Substitutions in an antibody Fv directed at a phage terminase small subunit

The target was the small subunit of a phage terminase from Ruminococcus, or possibly one domain of it. The modelled site comprised helical surfaces near both ends of the sequence and adjoining loops, with hydrophobic side chains lying among charged ones.

Target sequence: MAKTKKNLSELRKAVDSCEPAKRELGIKLLDQLEYMEDLLSEYQKKIKAEGAIIEATNGNGFTVKTEHPASKAYAALIGKYNAMAKTVEDIILDSLQKSEGDELLEFLGGAKR

Starting Fv: VH: QVQLVQSGAEVKKPGSSVKVSCKASGGTARVYLYSWVRQAPGQGLEYLGWIAVINGVAKYNEKFKGRVTITADKSTSTAYMELSSLRSEDTAVYYCARWDVLIISMLIDAYWGQGTMVTVSS VL: DVVMTQSPLSLPVTLGQPASISCRSSQSLLNSNGNNNLYWFQQRPGQSPRRLIYKGSNRFSGVPDRFSGSGSGTDFTLKISRVEAEDVGVYYCMQNFQTQFTFGQGTKLEIK

Modelled complex:
């Protein structure tokens, strides 16, 4: 939780160093990643509290065991999260390739710009 | 895990140059840099410079400006440090170090080569 | 240049006892992201340096939890909670706040 929020803060700094068009996209993607992390956390809490397999009444009133809706939603969302994270990484890599090296130092904890 | 293997020991005369290689194996980081550090006998660590592989930008310790050249060959995963106009004070063990950054996780790792002894004598 | 000053330069310690090494920088190493640009390395006798602590307080992978880093800004401390025989060696702090990295003088840890 705290480590994840610190990671996003450092990624926002890296994105702020990008050229304007990519910076704007990167900021929007990071906002979405933060929202997705909150949602993934909520799904995990529901699954832990209610179990991954739940009972539901379906069909003609019969009780059946089924996958928790949050478990299904989690599985679908994590794939999209990973794809979006890769896009942010690509944006940052493109900016680092054009830099004078100062931006790389910030990932190591380096110099102020 | 990244392993760094450096080229062998060298004995050089004053005024000549030396080029030390550092070959990396393993590792999956897309962002990394190589730094070079030396240690004279019985002394501490002294930074020489670094190169960021992603863009080829190198930065040097001002003490060595004009005498140190650091390069990297991404296709062979090998970094090089060349020190010119050698003096007896340049006798030291020369280390390469590699810094890997995993961007999304913001994890940092650091690896050191075994060192290369460079002896400068008449 | 950022000057890194370690103390003590020589540190005899009894096995099993704690050890503490100080590193002071001539300027703050705290960047705008709240990270301290301070690293610790260990060099055992006859070996290359090896990684211990990054960004002031984070252990590198594989570093025993008896090693901990603390401090911020200009004053940093490396602690070993219980010294073992394999901990003998020289400990260096390093800053990468500027493009020209600099090291402390080293602290030689010896048993007894």
């Amino acid at each position: 939780m705290a480590k994840t929020k610190k990671n996003l803060s450092e990624l926002r700094k890296a994105v702020d160093s990008c050229e304007p068009a990519k910076r704007e996209l990167g900021i929007k993607l990071l906002d979405q990643l933060e929202y997705m992390e909150d949602l993934l956390s909520e799904y995990q809490k529901k699954i832990k509290a209610e179990g991954a397999i739940i009972e539901a009444t379906n069909g003609n009133g019969f009780t059946v065991k089924t996958e928790h809706p949050a478990s299904k939603a989690y599985a679908a969302l994590i794939g999209k999260y990973n794809a979006m994270a890769k896009t942010v990484e690509d944006i940052i890599l493109d900016s680092l390739q054009k830099s004078e090296g100062d931006e790389l130092l910030e990932f190591l904890g380096g110099a102020k710009r | 895990q990244v392993q760094l293997v450096q080229s062998g020991a060298e004995v050089k005369k004053p005024g000549s140059s030396v080029k030390v290689s550092c070959k990396a194996s393993g590792g999956t980081a897309r962002v990394y840099l190589y730094s070079w550090v030396r240690q004279a006998p019985g002394q501490g660590l002294e930074y020489l410079g670094w190169i960021a592989v992603i863009n080829g930008v190198a930065k040097y310790n001002e003490k060595f400006k004009g005498r140190v050249t650091i390069t990297a060959d991404k296709s062979t995963s090998t970094a090089y440090m060349e020190l010119s106009s050698l003096r007896s004070e340049d006798t030291a063990v020369y280390y390469c170090a590699r810094w890997d950054v995993l961007i999304i996780s913001m994890l940092i790792d650091a690896y050191w080569g075994q060192g290369t002894m460079v002896t400068v004598s008449s | 240049d950022v000057v890194m000053t370690q103390s003590p330069l020589s540190l005899p310690v009894t096995l099993g006892q704690p050890a503490s090494i100080s590193c002071r920088s001539s300027q703050s190493l705290l960047n705008s992201n709240g990270n301290n640009n301070l690293y610790w390395f260990q060099q055992r006798p006859g070996q290359s340096p090896r990684r211990l602590i990054y960004k002031g307080s984070n252990r590198f992978s594989g570093v025993p939890d008896r090693f901990s880093g603390s401090g911020s800004g200009t004053d940093f401390t490396l602690k070993i909670s219980r010294v073992e025989a394999e901990d003998v060696g020289v400990y260096y702090c390093m800053q990468n706040f500027q493009t020209q990295f600099t090291f402390g003088q080293g602290t030689k840890l010896e048993i007894k």

All structures and binding effects described here were computed, and none was measured. Binder residues are marked heavy or light and numbered sequentially along each chain. Each design was compared with the parent sequence, the best design up to that point, and substitutions were carried forward only where stated.

(1) Heavy Ile103 to Asn was combined with light Asn37 to His. The isoleucine had contacted target Glu89, Ile92, Leu93 and Phe107, and light Asn37 had hydrogen-bonded to the backbone of target Gly109 and Gly110. The pair left the Fv a weaker predicted binder. No reliable pose emerged, so neither lost hydrophobic packing nor crowding by histidine could be established as the cause.

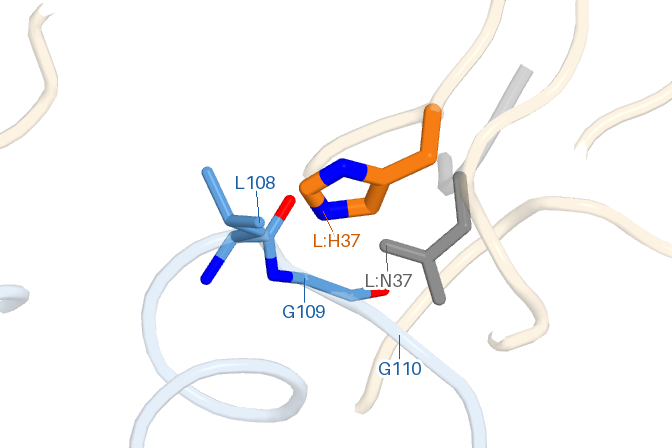
Light Asn37 to His near target Leu108, Gly109 and Gly110, with the old side chain gray, the new one orange and target residues blue. These views use one predicted model apiece and draw its polar contacts as dashes; the text follows the consensus of the predictions, so the two can differ.

(2) Heavy Ile104 to Phe replaced a side chain touching target Leu11, Ala85 and Glu89. Predicted binding was on par with that of the parent sequence. The ring reached target Leu33 and Tyr81 but lost Glu89, apparently an even exchange.

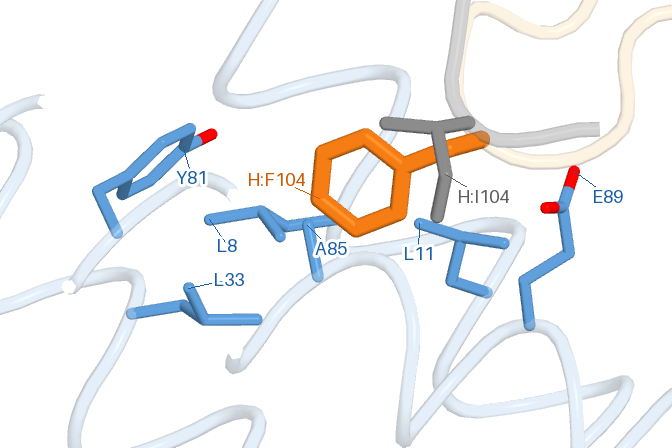
Heavy Ile104 to Phe among target Leu11, Leu33, Tyr81, Ala85 and Glu89.

(3) The next substitution was heavy Val101 to Leu, at a position resting against target Phe107 and Leu108. It made little difference to computed binding. Leucine met the same residues, suggesting that its extra carbon added little.

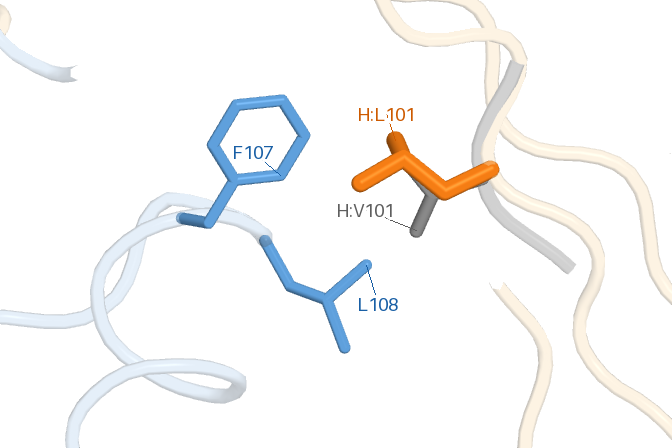
Heavy Val101 to Leu beside target Phe107 and Leu108.

(4) Heavy Asn55 to Asp was paired with heavy Ile103 to Val. The asparagine had hydrogen-bonded to target Leu96 and Ser99, while the isoleucine lay against target Glu89, Ile92, Leu93 and Phe107. The result was a much weaker predicted binder, and its pose was uncertain. Aspartate lacks the amide's hydrogen-bond donor and valine fills less space, so either could have contributed.

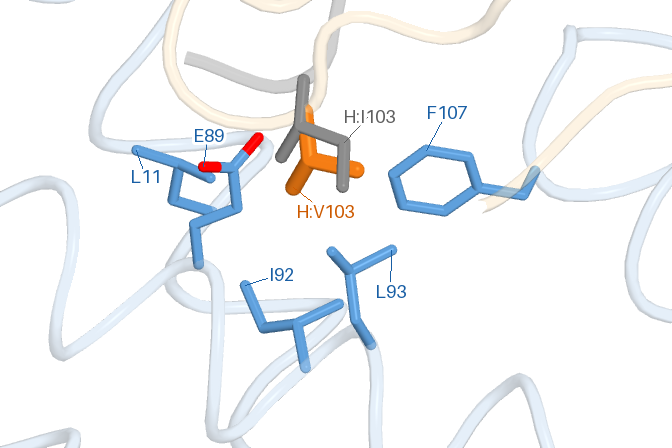
Heavy Ile103 to Val among target Glu89, Ile92, Leu93 and Phe107.

(5) Heavy Tyr32 to Trp enlarged a residue that only grazed target Leu104. Modelled binding was comparable to that of the parent sequence. Tryptophan found no consistent target contact, which probably explained the indifference.

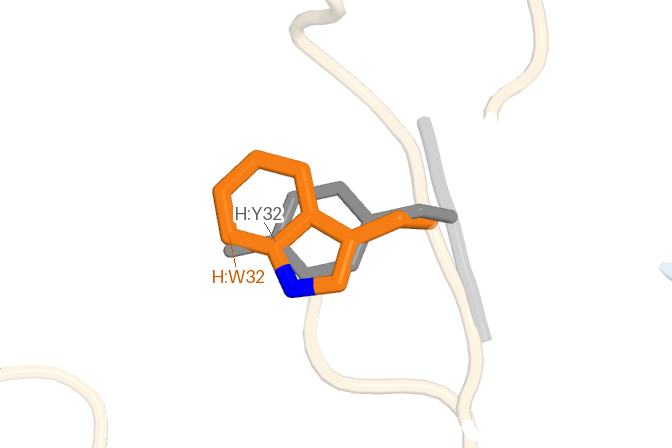
Heavy Tyr32 to Trp, with no target residue near enough to draw.

(6) Light Phe97 to Arg concerned a residue joined to target Ala111 by a hydrogen bond between backbones. Predicted binding hardly changed. The bond persisted, presumably because it required no particular side chain.

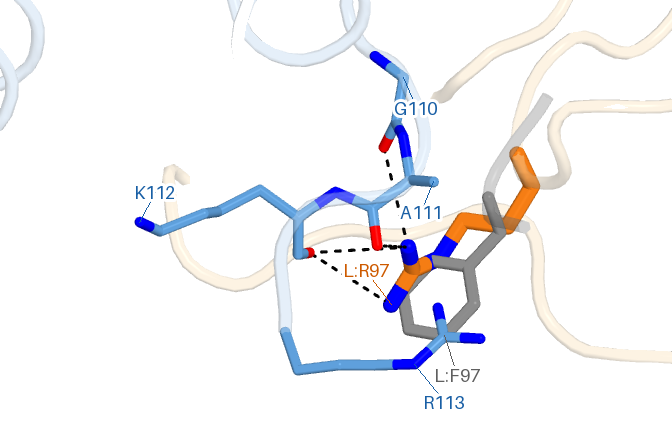
Light Phe97 to Arg near target Gly110, Ala111, Lys112 and Arg113.

(7) Light Asn35 to Asp altered a hydrogen-bond partner of target Lys6 and Glu10. It gave an about equally good predicted binder. Aspartate formed a salt bridge with target Lys6 but sat near the like-charged Glu10, so attraction and repulsion may have cancelled.

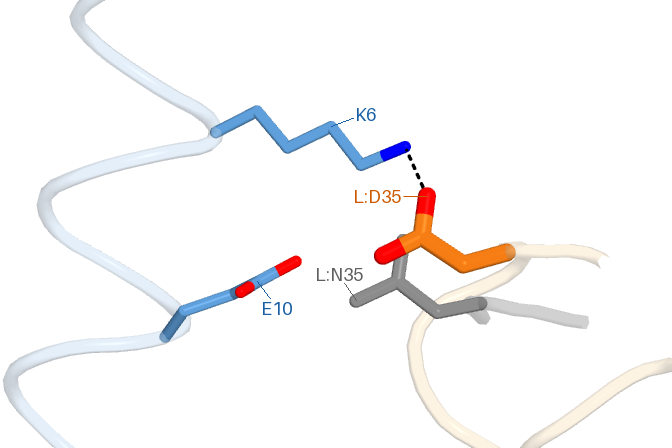
Light Asn35 to Asp beside target Lys6 and Glu10.

(8) Heavy Leu33 to Phe changed a contact with target Leu104 and Leu108. Computed binding stayed level with that of the parent sequence. The ring retained both partners while contacts elsewhere came and went, suggesting that either hydrophobic shape served.

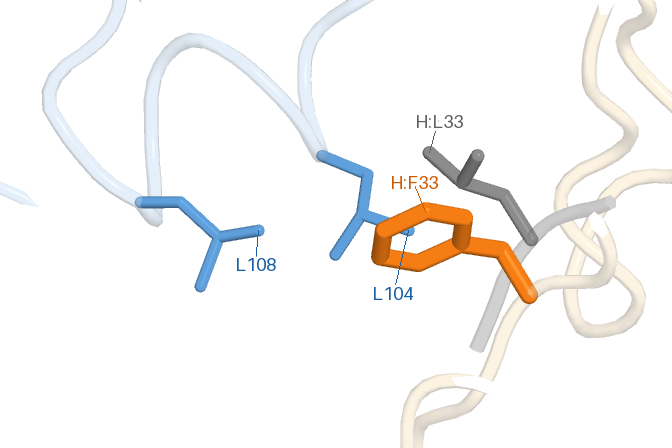
Heavy Leu33 to Phe beside target Leu104 and Leu108.

(9) Next came light Tyr39 to Glu, where tyrosine had hydrogen-bonded to the backbone of target Leu108. Predicted binding was essentially unaffected. Glutamate made no lasting target contact, implying that the bond was dispensable.

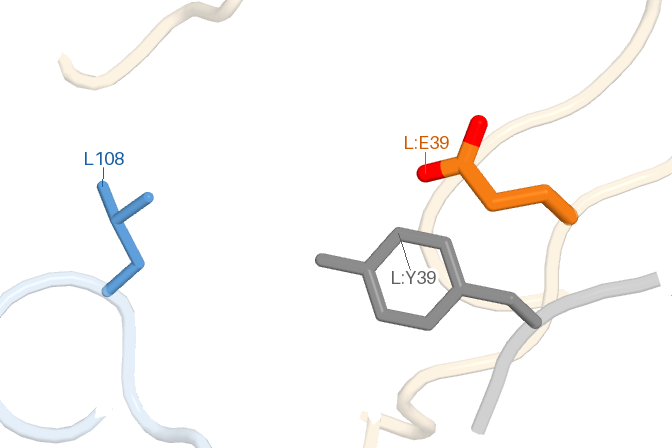
Light Tyr39 to Glu near target Leu108.

(10) Heavy Ile104 to Met was combined with heavy Leu107 to Glu. The isoleucine had touched target Leu11, Ala85 and Glu89, whereas the leucine only brushed target Lys3. The pair made the Fv a stronger predicted binder, and both entered the parent sequence. Methionine kept the old contacts, added target Ala2 and Val88, and hydrogen-bonded through its backbone to target Asn7; glutamate had no stable target partner. The flexible methionine may have fitted the helical surface better, but neither substitution was tested alone.

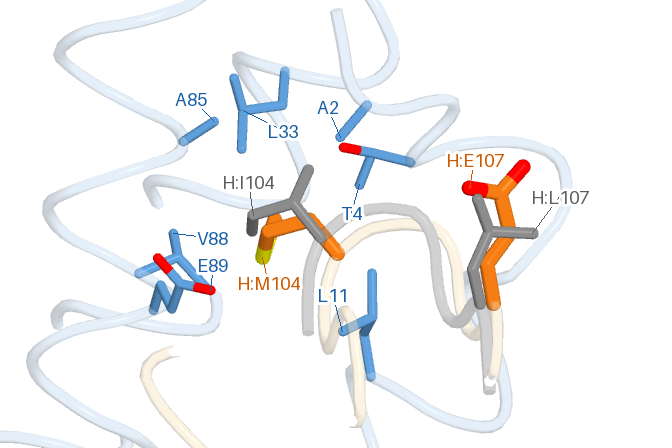
Heavy Ile104 to Met and heavy Leu107 to Glu, with target Ala2, Leu11, Ala85, Val88 and Glu89.

(11) Heavy Trp50 to Met accompanied heavy Met104 to Gln. Tryptophan had rested on target Asp102 and Leu105, and heavy Met104 on the surface around target Leu11 and Val88. Predicted binding was far worse than that of the parent sequence. The Fv adopted a different pose, with heavy Met50 against target Leu104 and Phe107, and heavy Gln104 against target Glu10 and Leu11. Loss of the broad ring, added polarity at a hydrophobic contact, or both may have undermined the original arrangement.

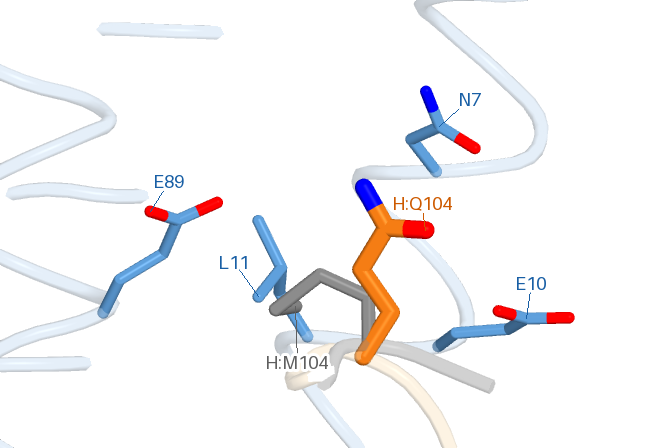
Heavy Met104 to Gln near target Asn7, Glu10, Leu11 and Glu89, with the old binder superimposed on the new pose.

(12) Heavy Asn55 to Leu replaced an amide that touched target Gln97 and hydrogen-bonded to target Leu96 and Ser99. It hurt predicted binding. Leucine contacted target Leu96, Gln97 and Leu104 without those bonds, and heavy Val31 and Leu33 lost packing. Together with design 4, this suggested that the end of this target helix suited a neutral hydrogen-bond donor.

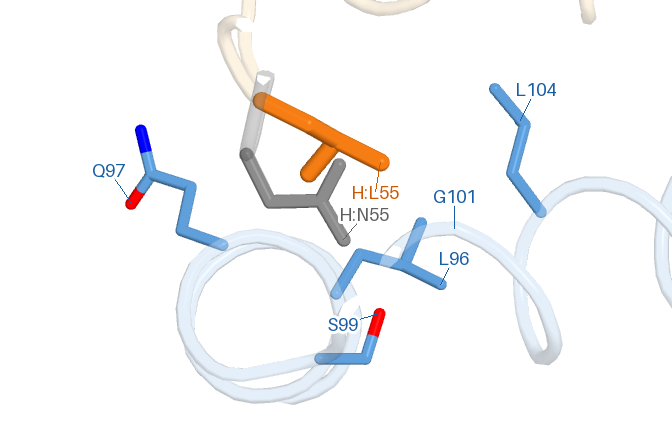
Heavy Asn55 to Leu near target Leu96, Gln97, Ser99 and Leu104.

(13) Heavy Val31 to Lys was paired with heavy Ile54 to Ser. Valine had contacted target Leu93 and Leu104, and isoleucine target Leu93, Leu96 and Gln97. The Fv became a much weaker predicted binder. Lysine kept valine's partners, but serine had no persistent contact, and neighbouring heavy Asn55 lost hydrogen bonds. Placing a charge among target leucines and uncovering them were both plausible costs, which this design could not separate.

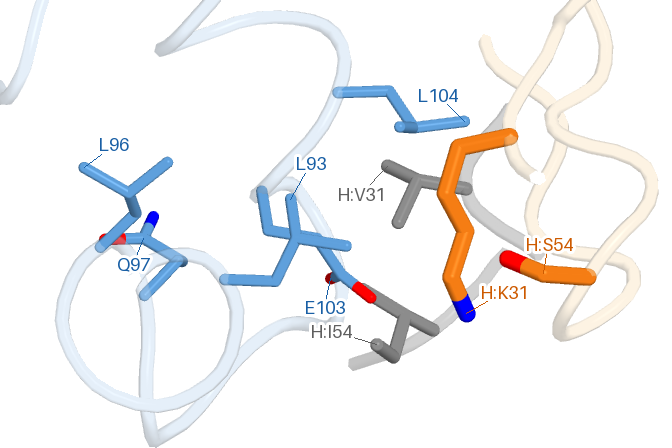
Heavy Val31 to Lys and heavy Ile54 to Ser, with target Leu93, Leu96, Gln97 and Leu104.

(14) Light Tyr39 to His again replaced the residue bonded to the backbone of target Leu108. Modelled binding was similar to that of the parent sequence. Histidine scarcely reached that leucine, supporting the inference that the bond contributed little.

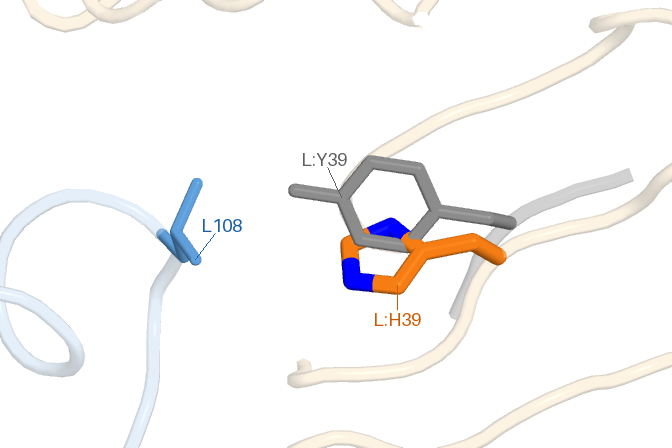
Light Tyr39 to His near target Leu108.

(15) Heavy Val31 to Leu lengthened a side chain touching target Leu93 and Leu104. It helped predicted binding and was carried forward. Leucine kept both contacts and also reached target Leu96 and Phe107. Fuller coverage of this hydrophobic patch probably outweighed losses elsewhere, including the contact of heavy Ile103 with target Ile92.

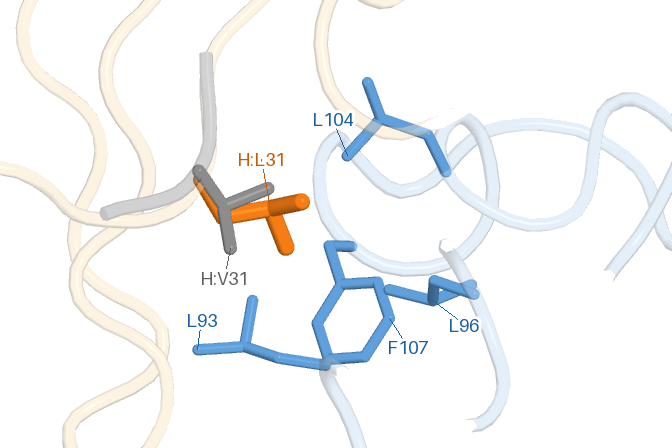
Heavy Val31 to Leu among target Leu93, Leu96, Leu104 and Phe107.

(16) Light Asn37 to Ala shortened a residue hydrogen-bonded to the backbone of target Gly109 and Gly110. It yielded a stronger predicted binder, which became the parent sequence. Alanine lay against target Gly109 with a hydrogen bond between their backbones. Light Asn31 gained contacts with both glycines, and heavy Lys59 formed a salt bridge with target Asp102, although some other heavy-chain contacts lapsed. The smaller side chain may have let the target loop settle more favorably.

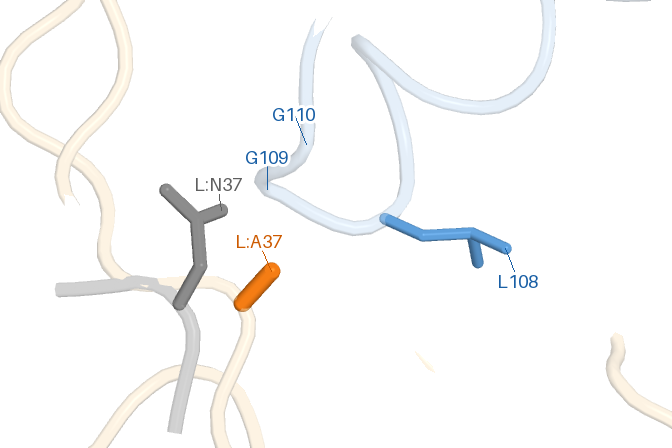
Light Asn37 to Ala beside target Leu108, Gly109 and Gly110.

(17) Heavy Val101 to Ile changed a residue that now touched only target Phe107. Computed binding was little altered, and the parent sequence was retained. Isoleucine also reached target Leu104 and Leu108, so the contacts did not explain the absence of a gain.

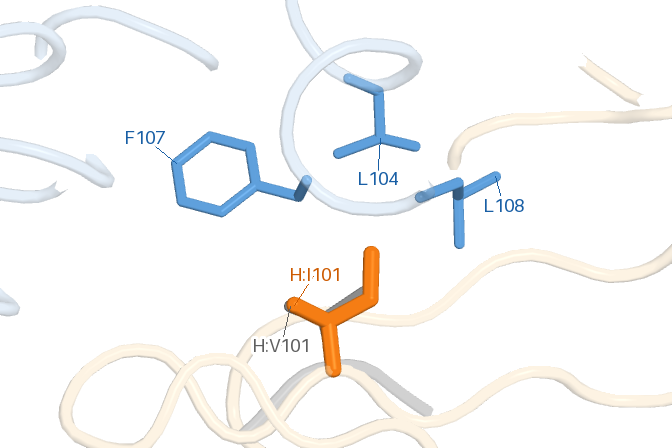
Heavy Val101 to Ile beside target Leu104, Phe107 and Leu108.

Design 16 was the best overall, with predicted binding far better than that of the starting Fv and a confidently modelled interface. It carried heavy Val31 to Leu, heavy Ile104 to Met, heavy Leu107 to Glu and light Asn37 to Ala.

Final Fv: VH: QVQLVQSGAEVKKPGSSVKVSCKASGGTARLYLYSWVRQAPGQGLEYLGWIAVINGVAKYNEKFKGRVTITADKSTSTAYMELSSLRSEDTAVYYCARWDVLIMSMEIDAYWGQGTMVTVSS VL: DVVMTQSPLSLPVTLGQPASISCRSSQSLLNSNGNNALYWFQQRPGQSPRRLIYKGSNRFSGVPDRFSGSGSGTDFTLKISRVEAEDVGVYYCMQNFQTQFTFGQGTKLEIK

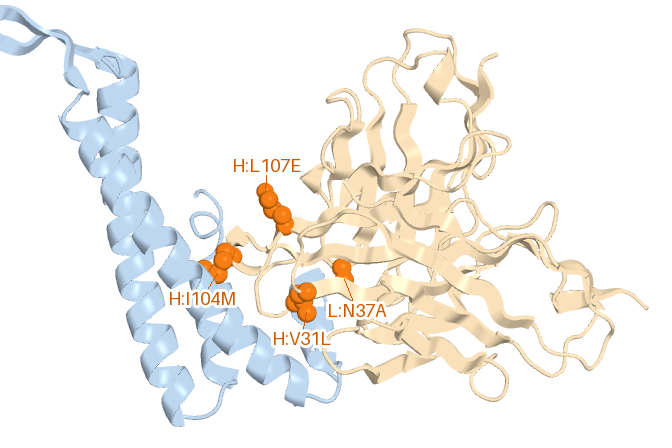
The final complex, with the target pale blue, the binder pale orange and side chains that differ from the start as orange spheres.

The predictions favored hydrophobic coverage of the target helices by the heavy chain. Leucine at heavy 31 spanned target Leu93, Leu96, Leu104 and Phe107, while methionine at heavy 104, introduced alongside heavy Glu107, covered target Leu11, Ala85 and Val88. Heavy Trp50, Ile54 and Ile103 appeared worth retaining, although each was replaced only in paired substitutions. Where the target exposed its backbone, the preferred residues were a hydrogen-bonding asparagine at heavy 55 and a small alanine at light 37. Heavy Arg30 and Lys59 supplied salt bridges to acidic target residues but were never varied.

The predictions argued against leucine at heavy 55 and against combinations that put polar or charged residues at heavy 31, 54, 103 or 104. Aspartate at heavy 55 with valine at heavy 103 was also strongly disfavored. Added bulk at heavy 32, 33 and 101, and the substitutions tried at light 35, 39 and 97, were tolerated without predicted benefit.